The target was a glutaredoxin domain-containing protein from Thermoplasmata.

Target sequence: MIRLEMRKKPILFSLENCKRCEYVKSRIPDGVDIEIKTYPHDIKDWSPEQLAEACYYEVYTDLQRTAPILLLPDGRKITSVIEIKNLLKELKG

Starting minibinder sequence: NVSEEFRLRDVRARLRGGKWYVTVFLTDRRTGAKVAAVLIIADGRIRVQVAATDADLQRRLERMGNRWGRQLYREYAREIEAAIEKVRAALQ

Predicted structure:
Amino acid sequence: MIRLEMRKKPILFSLENCKRCEYVKSRIPDGVDIEIKTYPHDIKDWSPEQLAEACYYEVYTDLQRTAPILLLPDGRKITSVIEIKNLLKELKG
Amino acid sequence: NVSEEFRLRDVRARLRGGKWYVTVFLTDRRTGAKVAAVLIIADGRIRVQVAATDADLQRRLERMGNRWGRQLYREYAREIEAAIEKVRAALQ
């Protein structure tokens, strides 16, 4: 049986060789239910699957401007490191 | 012709929220750039979202917009319909 419905949870989009991204990842509280997707820093190195994924989540353009990006289940995209940290702490409880 | 400019690598389909999302994976024959074209098929209409690894190609395909998406559908209809039917069969 194939599930058509995916469980919604926050997704942290990040890039390789990105100090802001590494900082945020290192500050994710234990027990926070979050998905992390890391792409090569240079878009030329993205896989076809990564291109399609970024398009689907509508972060293709955004990731070329800034990283990391926290995508919330309600569709909001948070690009401020401070806000991301605060939201991740709230998600812990 | 899309097939003259691009090489088809793969076609994948999924059903989400009552809409078909068909991803057409292409390689630009001239530059080797990768392209993912996501066709959103709903209500008798075809929209396209494009992501490419070459900026000039990206801008050109974005300018063509949904017209290019319809061209993709026409040229790769057999592959697209096969990908959709594979998903439908798996849902039974």

All structures and changes in binding reported here were predicted, not measured.

## Variant 1: A36R+A52G

In the A36R+A52G variant, predicted binding was far weaker than in the starting design, which remained the running best. Binder A36, on strand 3, had packed against target L51 and A52, while the backbone of binder A52, on strand 4, had hydrogen-bonded to target Y60. No reliable pose emerged. Arginine may have crowded a nonpolar contact, or glycine may have loosened the strand.

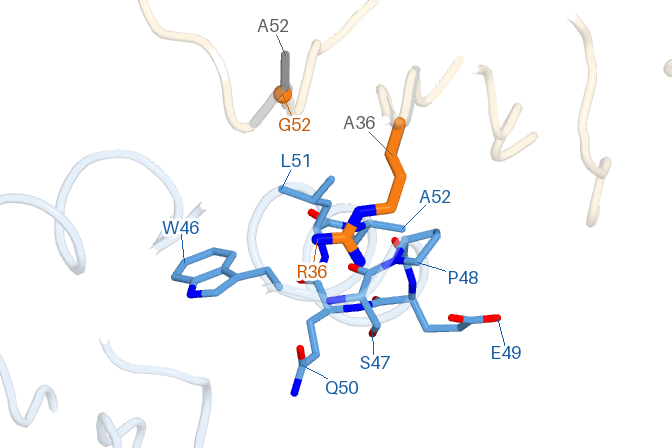
A36R+A52G overlaid on the earlier pose, with old side chains gray, new ones orange and target residues, including P48, L51 and A52, blue. Each close-up shows one of several predicted models, with close polar atoms joined by dashes; a bond that most other predictions lack is treated as absent in the text.

## Variant 2: A51M

The A51M variant was a weaker predicted binder than the running best. Binder A51, on strand 4, had rested against target L51 and Y60. The methionine variant could not be placed with confidence, suggesting little room for a longer side chain.

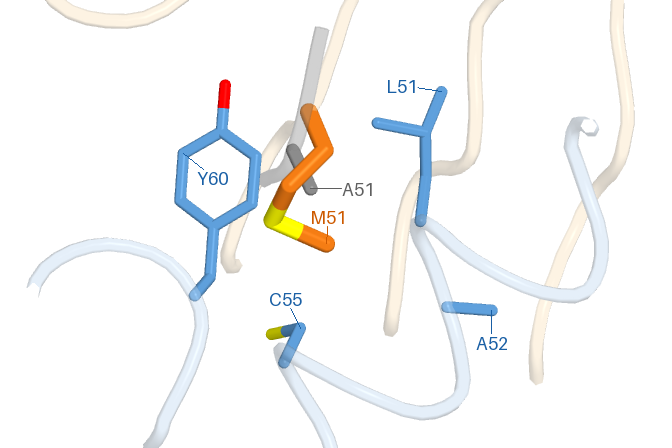
A51M beside target L51, A52, C55 and Y60.

## Variant 3: Q58L

Following Q58L, the target was predicted to be bound worse than by the running best. Binder Q58, on helix 1, had both packed against and hydrogen-bonded to target Y60. The new pose was uncertain, but leucine's lack of a polar amide may have suited this site poorly.

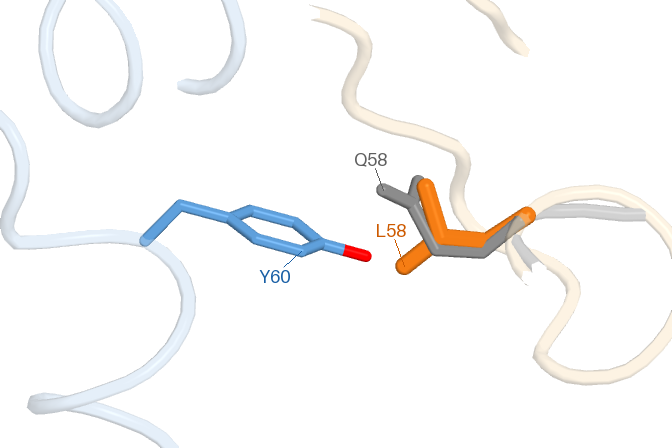
Q58L overlaid on the earlier pose near target Y60.

## Variant 4: A52V+Q58L

In the A52V+Q58L variant, computed binding was weaker than in the running best. Both original residues had hydrogen-bonded to target Y60, and their replacement left no dependable pose. Since Q58L was unfavorable alone, valine's contribution could not be judged from this pair.

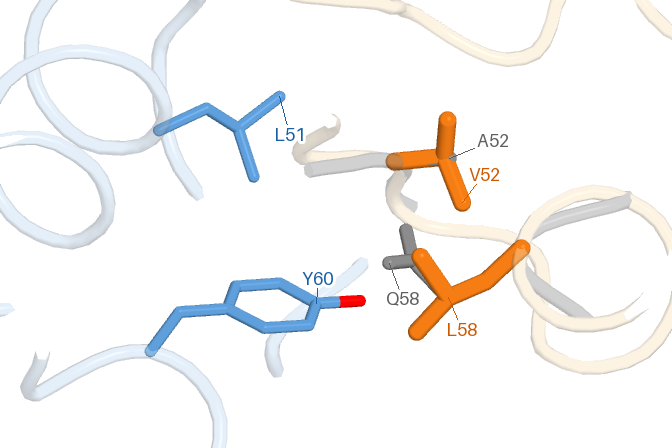
A52V+Q58L overlaid on the earlier pose near target L51 and Y60.

## Variant 5: R14E+L91T

The R14E+L91T variant was a stronger predicted binder than the running best and replaced it. Binder R14, on strand 1, had lain against target Y56, whereas E14 made no persistent contact. Binder position 91, on helix 2, made none before or after. The contacts did not explain the gain, and neither substitution could be credited separately.

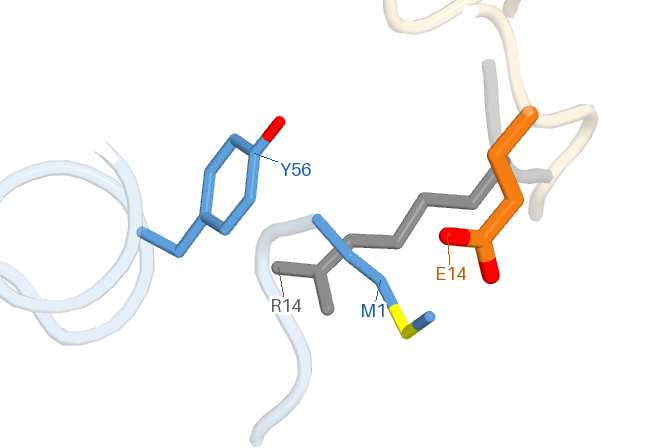
R14E with target M1 and Y56.

## Variant 6: T23R+A51I

Following T23R+A51I, modelled binding was far worse than for the running best. Binder T23, on strand 2, had only grazed target A52, while binder A51 had sat against target L51 and Y60. The pose was unresolved. Crowding by isoleucine would agree with A51M, although the large, charged arginine may also have contributed.

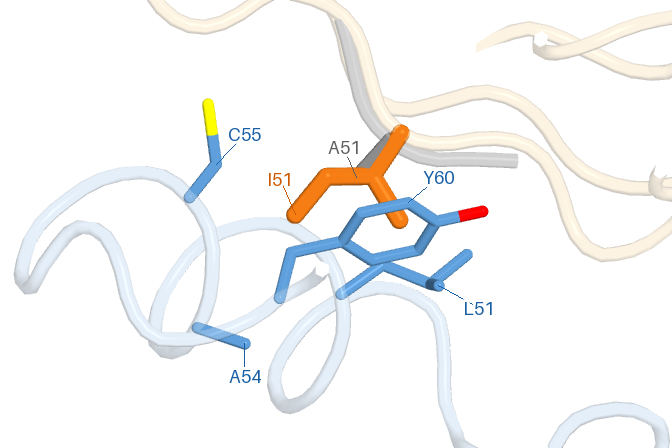
A51I overlaid on the earlier pose near target L51, A54, C55 and Y60.

## Variant 7: E14L+K34Q

In the E14L+K34Q variant, predicted binding was weaker than in the running best. Binder L14 gained packing against target Y56. On strand 3, binder K34 had hydrogen-bonded to the backbone of target W46 and packed against P48, but Q34 merely brushed target P48 and L51. Losing lysine's reach may have outweighed the new leucine contact.

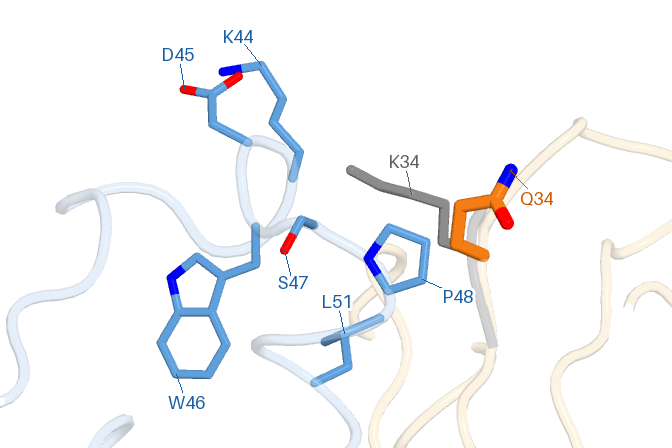
K34Q with nearby target residues, including W46, P48 and L51.

## Variant 8: A52M+Q58E

The A52M+Q58E variant was a far weaker predicted binder than the running best. The original residues had both engaged target Y60, and no trustworthy pose was found without them. Added bulk at binder position 52, a negative charge at 58, or both could have been responsible.

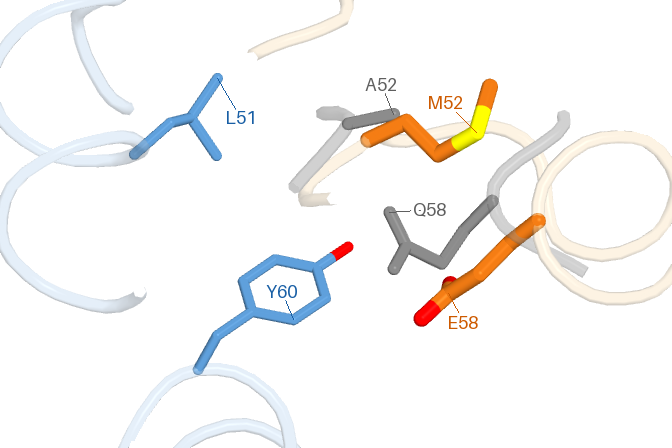
A52M+Q58E beside target L51 and Y60.

## Variant 9: E4R

Following E4R, the target was predicted to be bound about as well as by the running best. This binder loop position had no lasting target contact with either side chain, which probably explained its tolerance of charge reversal. The substitution was not kept.

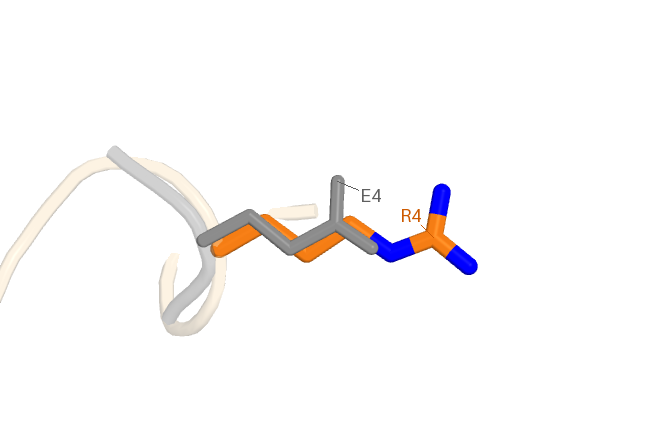
E4R, with no target residue close enough to draw.

## Variant 10: A52V

In the A52V variant, computed binding was weaker than in the running best, and the pose was unreliable. Binder A52 had hydrogen-bonded to target Y60 through its backbone, yet this single substitution showed that the side chain also mattered. A larger group may have kept the backbone from approaching the tyrosine.

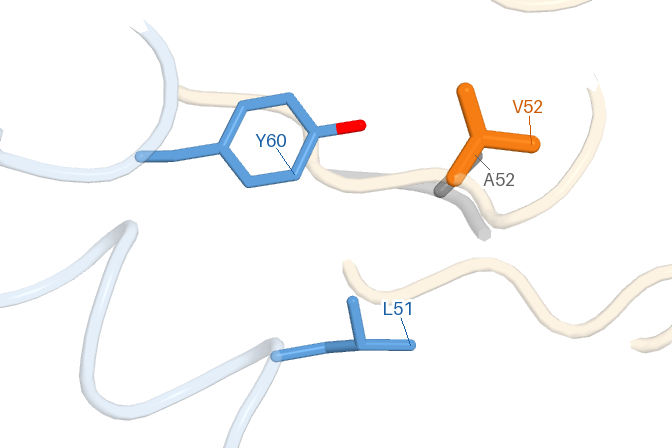
A52V beside target L51 and Y60.

## Variant 11: K34V+A51L

The K34V+A51L variant was a far weaker predicted binder than the running best and could not be positioned reliably. Valine could not supply lysine's side-chain hydrogen bond to target W46, and leucine added bulk where alanine had met target L51 and Y60. Either change could have driven the loss.

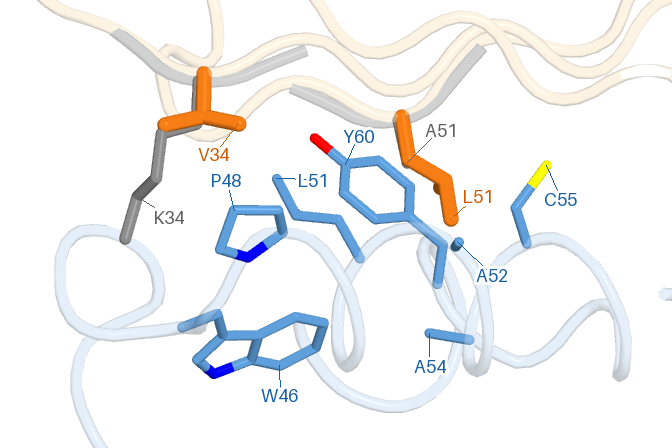
K34V+A51L overlaid on the earlier pose near target residues including W46, P48, L51 and Y60.

## Variant 12: A51G

Following A51G, the target was predicted to be bound better than by the running best, and the substitution was carried forward. Alanine's packing against target L51 and Y60 gave way to light contact with L51, C55 and Y60, and binder Q58 lost its hydrogen bond to target Y60. These losses did not explain the gain. Together with the methionine, isoleucine and leucine variants, however, the result suggested a site so tight that even a methyl group was unfavorable.

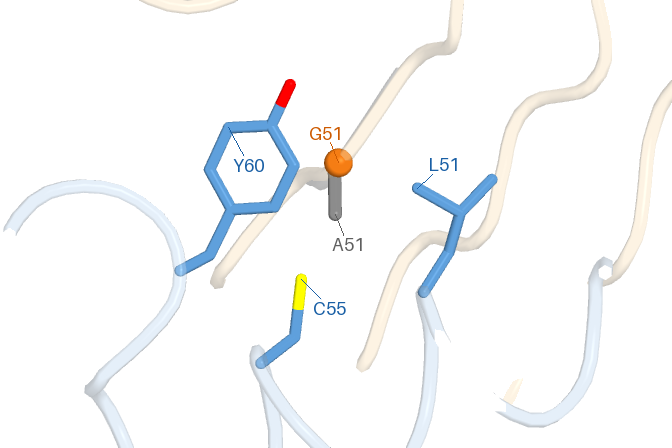
A51G beside target L51, C55 and Y60.

## Variant 13: E14R+Q49E

In the E14R+Q49E variant, modelled binding was stronger than in the running best, and both substitutions were kept. The restored binder R14 packed against target Y56, as binder V38 now did too. On strand 4, binder E49 retained glutamine's packing against target C55 and E58, despite bringing a like charge near E58. Better coverage of Y56 may have helped, but R14 had been removed in an earlier favorable pair, so the source of the gain remained uncertain.

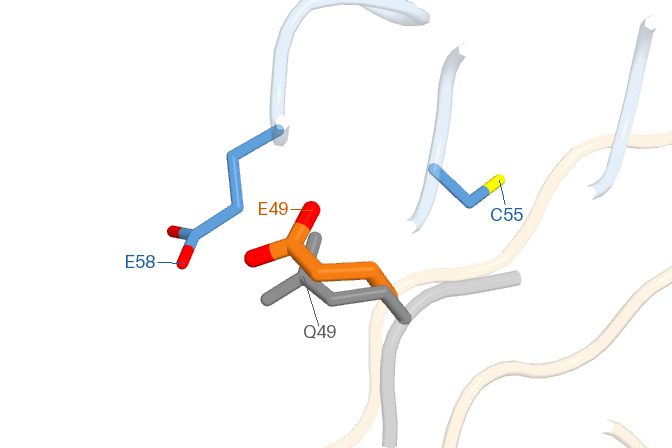
Q49E beside target C55 and E58.

## Variant 14: I80V

The I80V variant was essentially no different from the running best in predicted binding and was not kept. Neither side chain at this helix 2 position steadily engaged the target. Elsewhere, binder V38 lost contact with target Y56, and binder R16 no longer lay near the like charge of target K8.

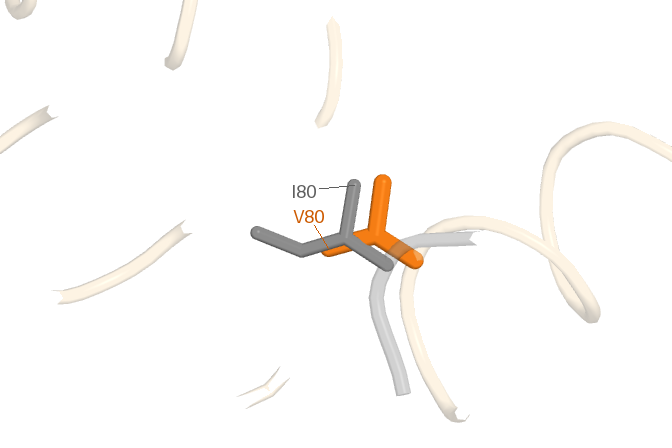
I80V, with no target residue within drawing range.

## Variant 15: Y21W+F25L

Following Y21W+F25L, computed binding was worse than for the running best. On strand 2, binder W21 kept tyrosine's contact with target Y56 and also reached E58, but binder L25 only skimmed target P48 and A52, where phenylalanine had packed. Binder E62 also lost a hydrogen bond to target T61. Removing the broad ring from a nonpolar patch was a plausible cause, though F25L was not tested alone.

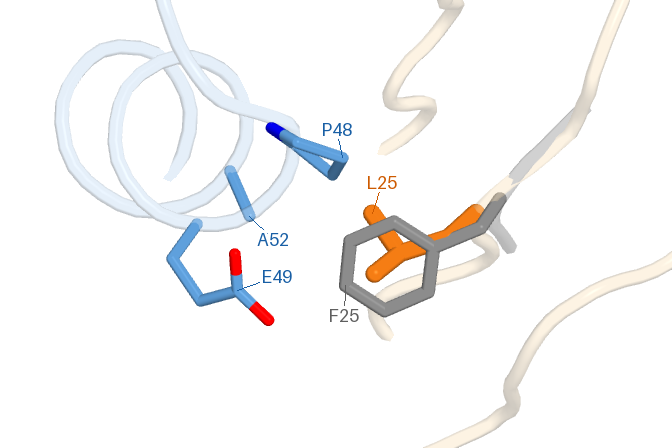
F25L beside target P48, E49 and A52.

## Variant 16: R14Y+Y21I

In the R14Y+Y21I variant, predicted binding was far weaker than in the running best. Both original residues had packed against target Y56; I21 still did, but Y14 scarcely reached it. Binder V38 shifted from target C55 and Y56 to A52, binder E49 lost its packing against target E58, and binder Q58 regained its hydrogen bond to target Y60. The pair appeared to have displaced the binder's sheet, thinning the packing around Y56.

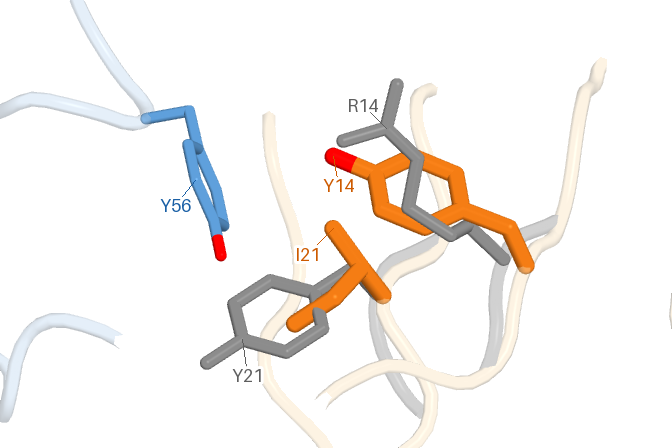
R14Y+Y21I near target Y56, with the previous binder overlaid on the new pose.

## Variant 17: A77P

The A77P variant roughly matched the running best in predicted binding and was not kept. Binder position 77, on helix 2, had no stable target contact before or after. Although proline often disturbs helices and binder V38 lost contact with target Y56, no clear penalty appeared.

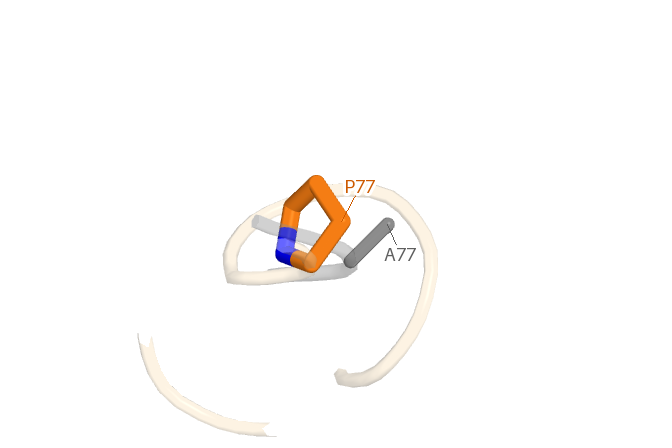
A77P, with no target residue near enough to show.

## Variant 18: A52W

Following A52W, the target was predicted to be bound far worse than by the running best, and no credible pose emerged. The loss exceeded that for valine, consistent with increasing bulk obstructing the backbone hydrogen bond from binder position 52 to target Y60.

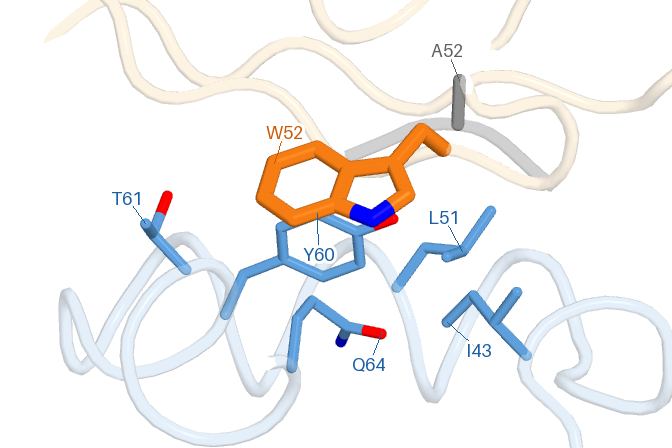
A52W overlaid on the earlier pose near target I43, L51, Y60, T61 and Q64.

## Final design

The overall best was variant 13, which differed from the start by Q49E+A51G+L91T. It was predicted to bind far better than the starting design, with a confidently modelled interface.

Final sequence: NVSEEFRLRDVRARLRGGKWYVTVFLTDRRTGAKVAAVLIIADGRIRVEVGATDADLQRRLERMGNRWGRQLYREYAREIEAAIEKVRAATQ

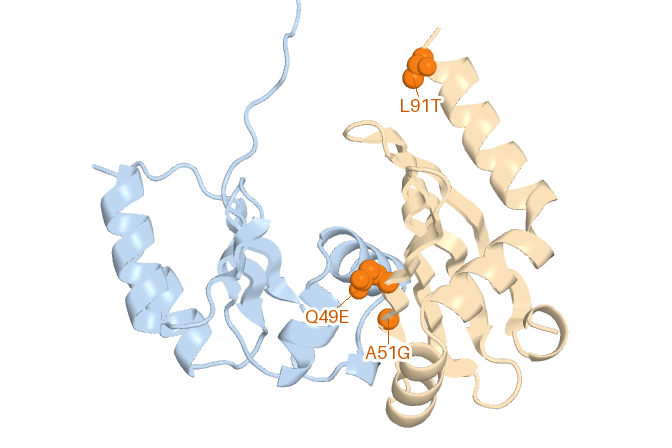
The final complex, with the target pale blue, the binder pale orange and side chains that differ from the start as orange spheres.

## What the predictions favored

The predictions favored a sheet lying close against target P48, L51, A52, C55, Y56 and Y60. Small binder residues suited the center: glycine at 51, alanine at 52 with its backbone bonded to target Y60 and, less certainly, alanine at 36.

Larger side chains were favored around them, mostly on evidence from paired substitutions: aromatic F25 over target P48 and A52, a long K34 reaching the target W46 backbone, and R14 and Y21 against target Y56. Glutamine was preferred at binder position 58, although its hydrogen bond was dispensable. The final model also had binder V38 and E49 against target C55, salt bridges from binder R12 and R47 to target E49 and E58, and hydrogen bonds from binder R16 and E62 to target Y56 and T61, respectively; none was tested in isolation.

The predictions argued against bulk at binder positions 51 and 52 and, more tentatively, against enlarging 36, shortening 25 or 34, or replacing R14 and Y21 together. Single substitutions away from the interface made little predicted difference.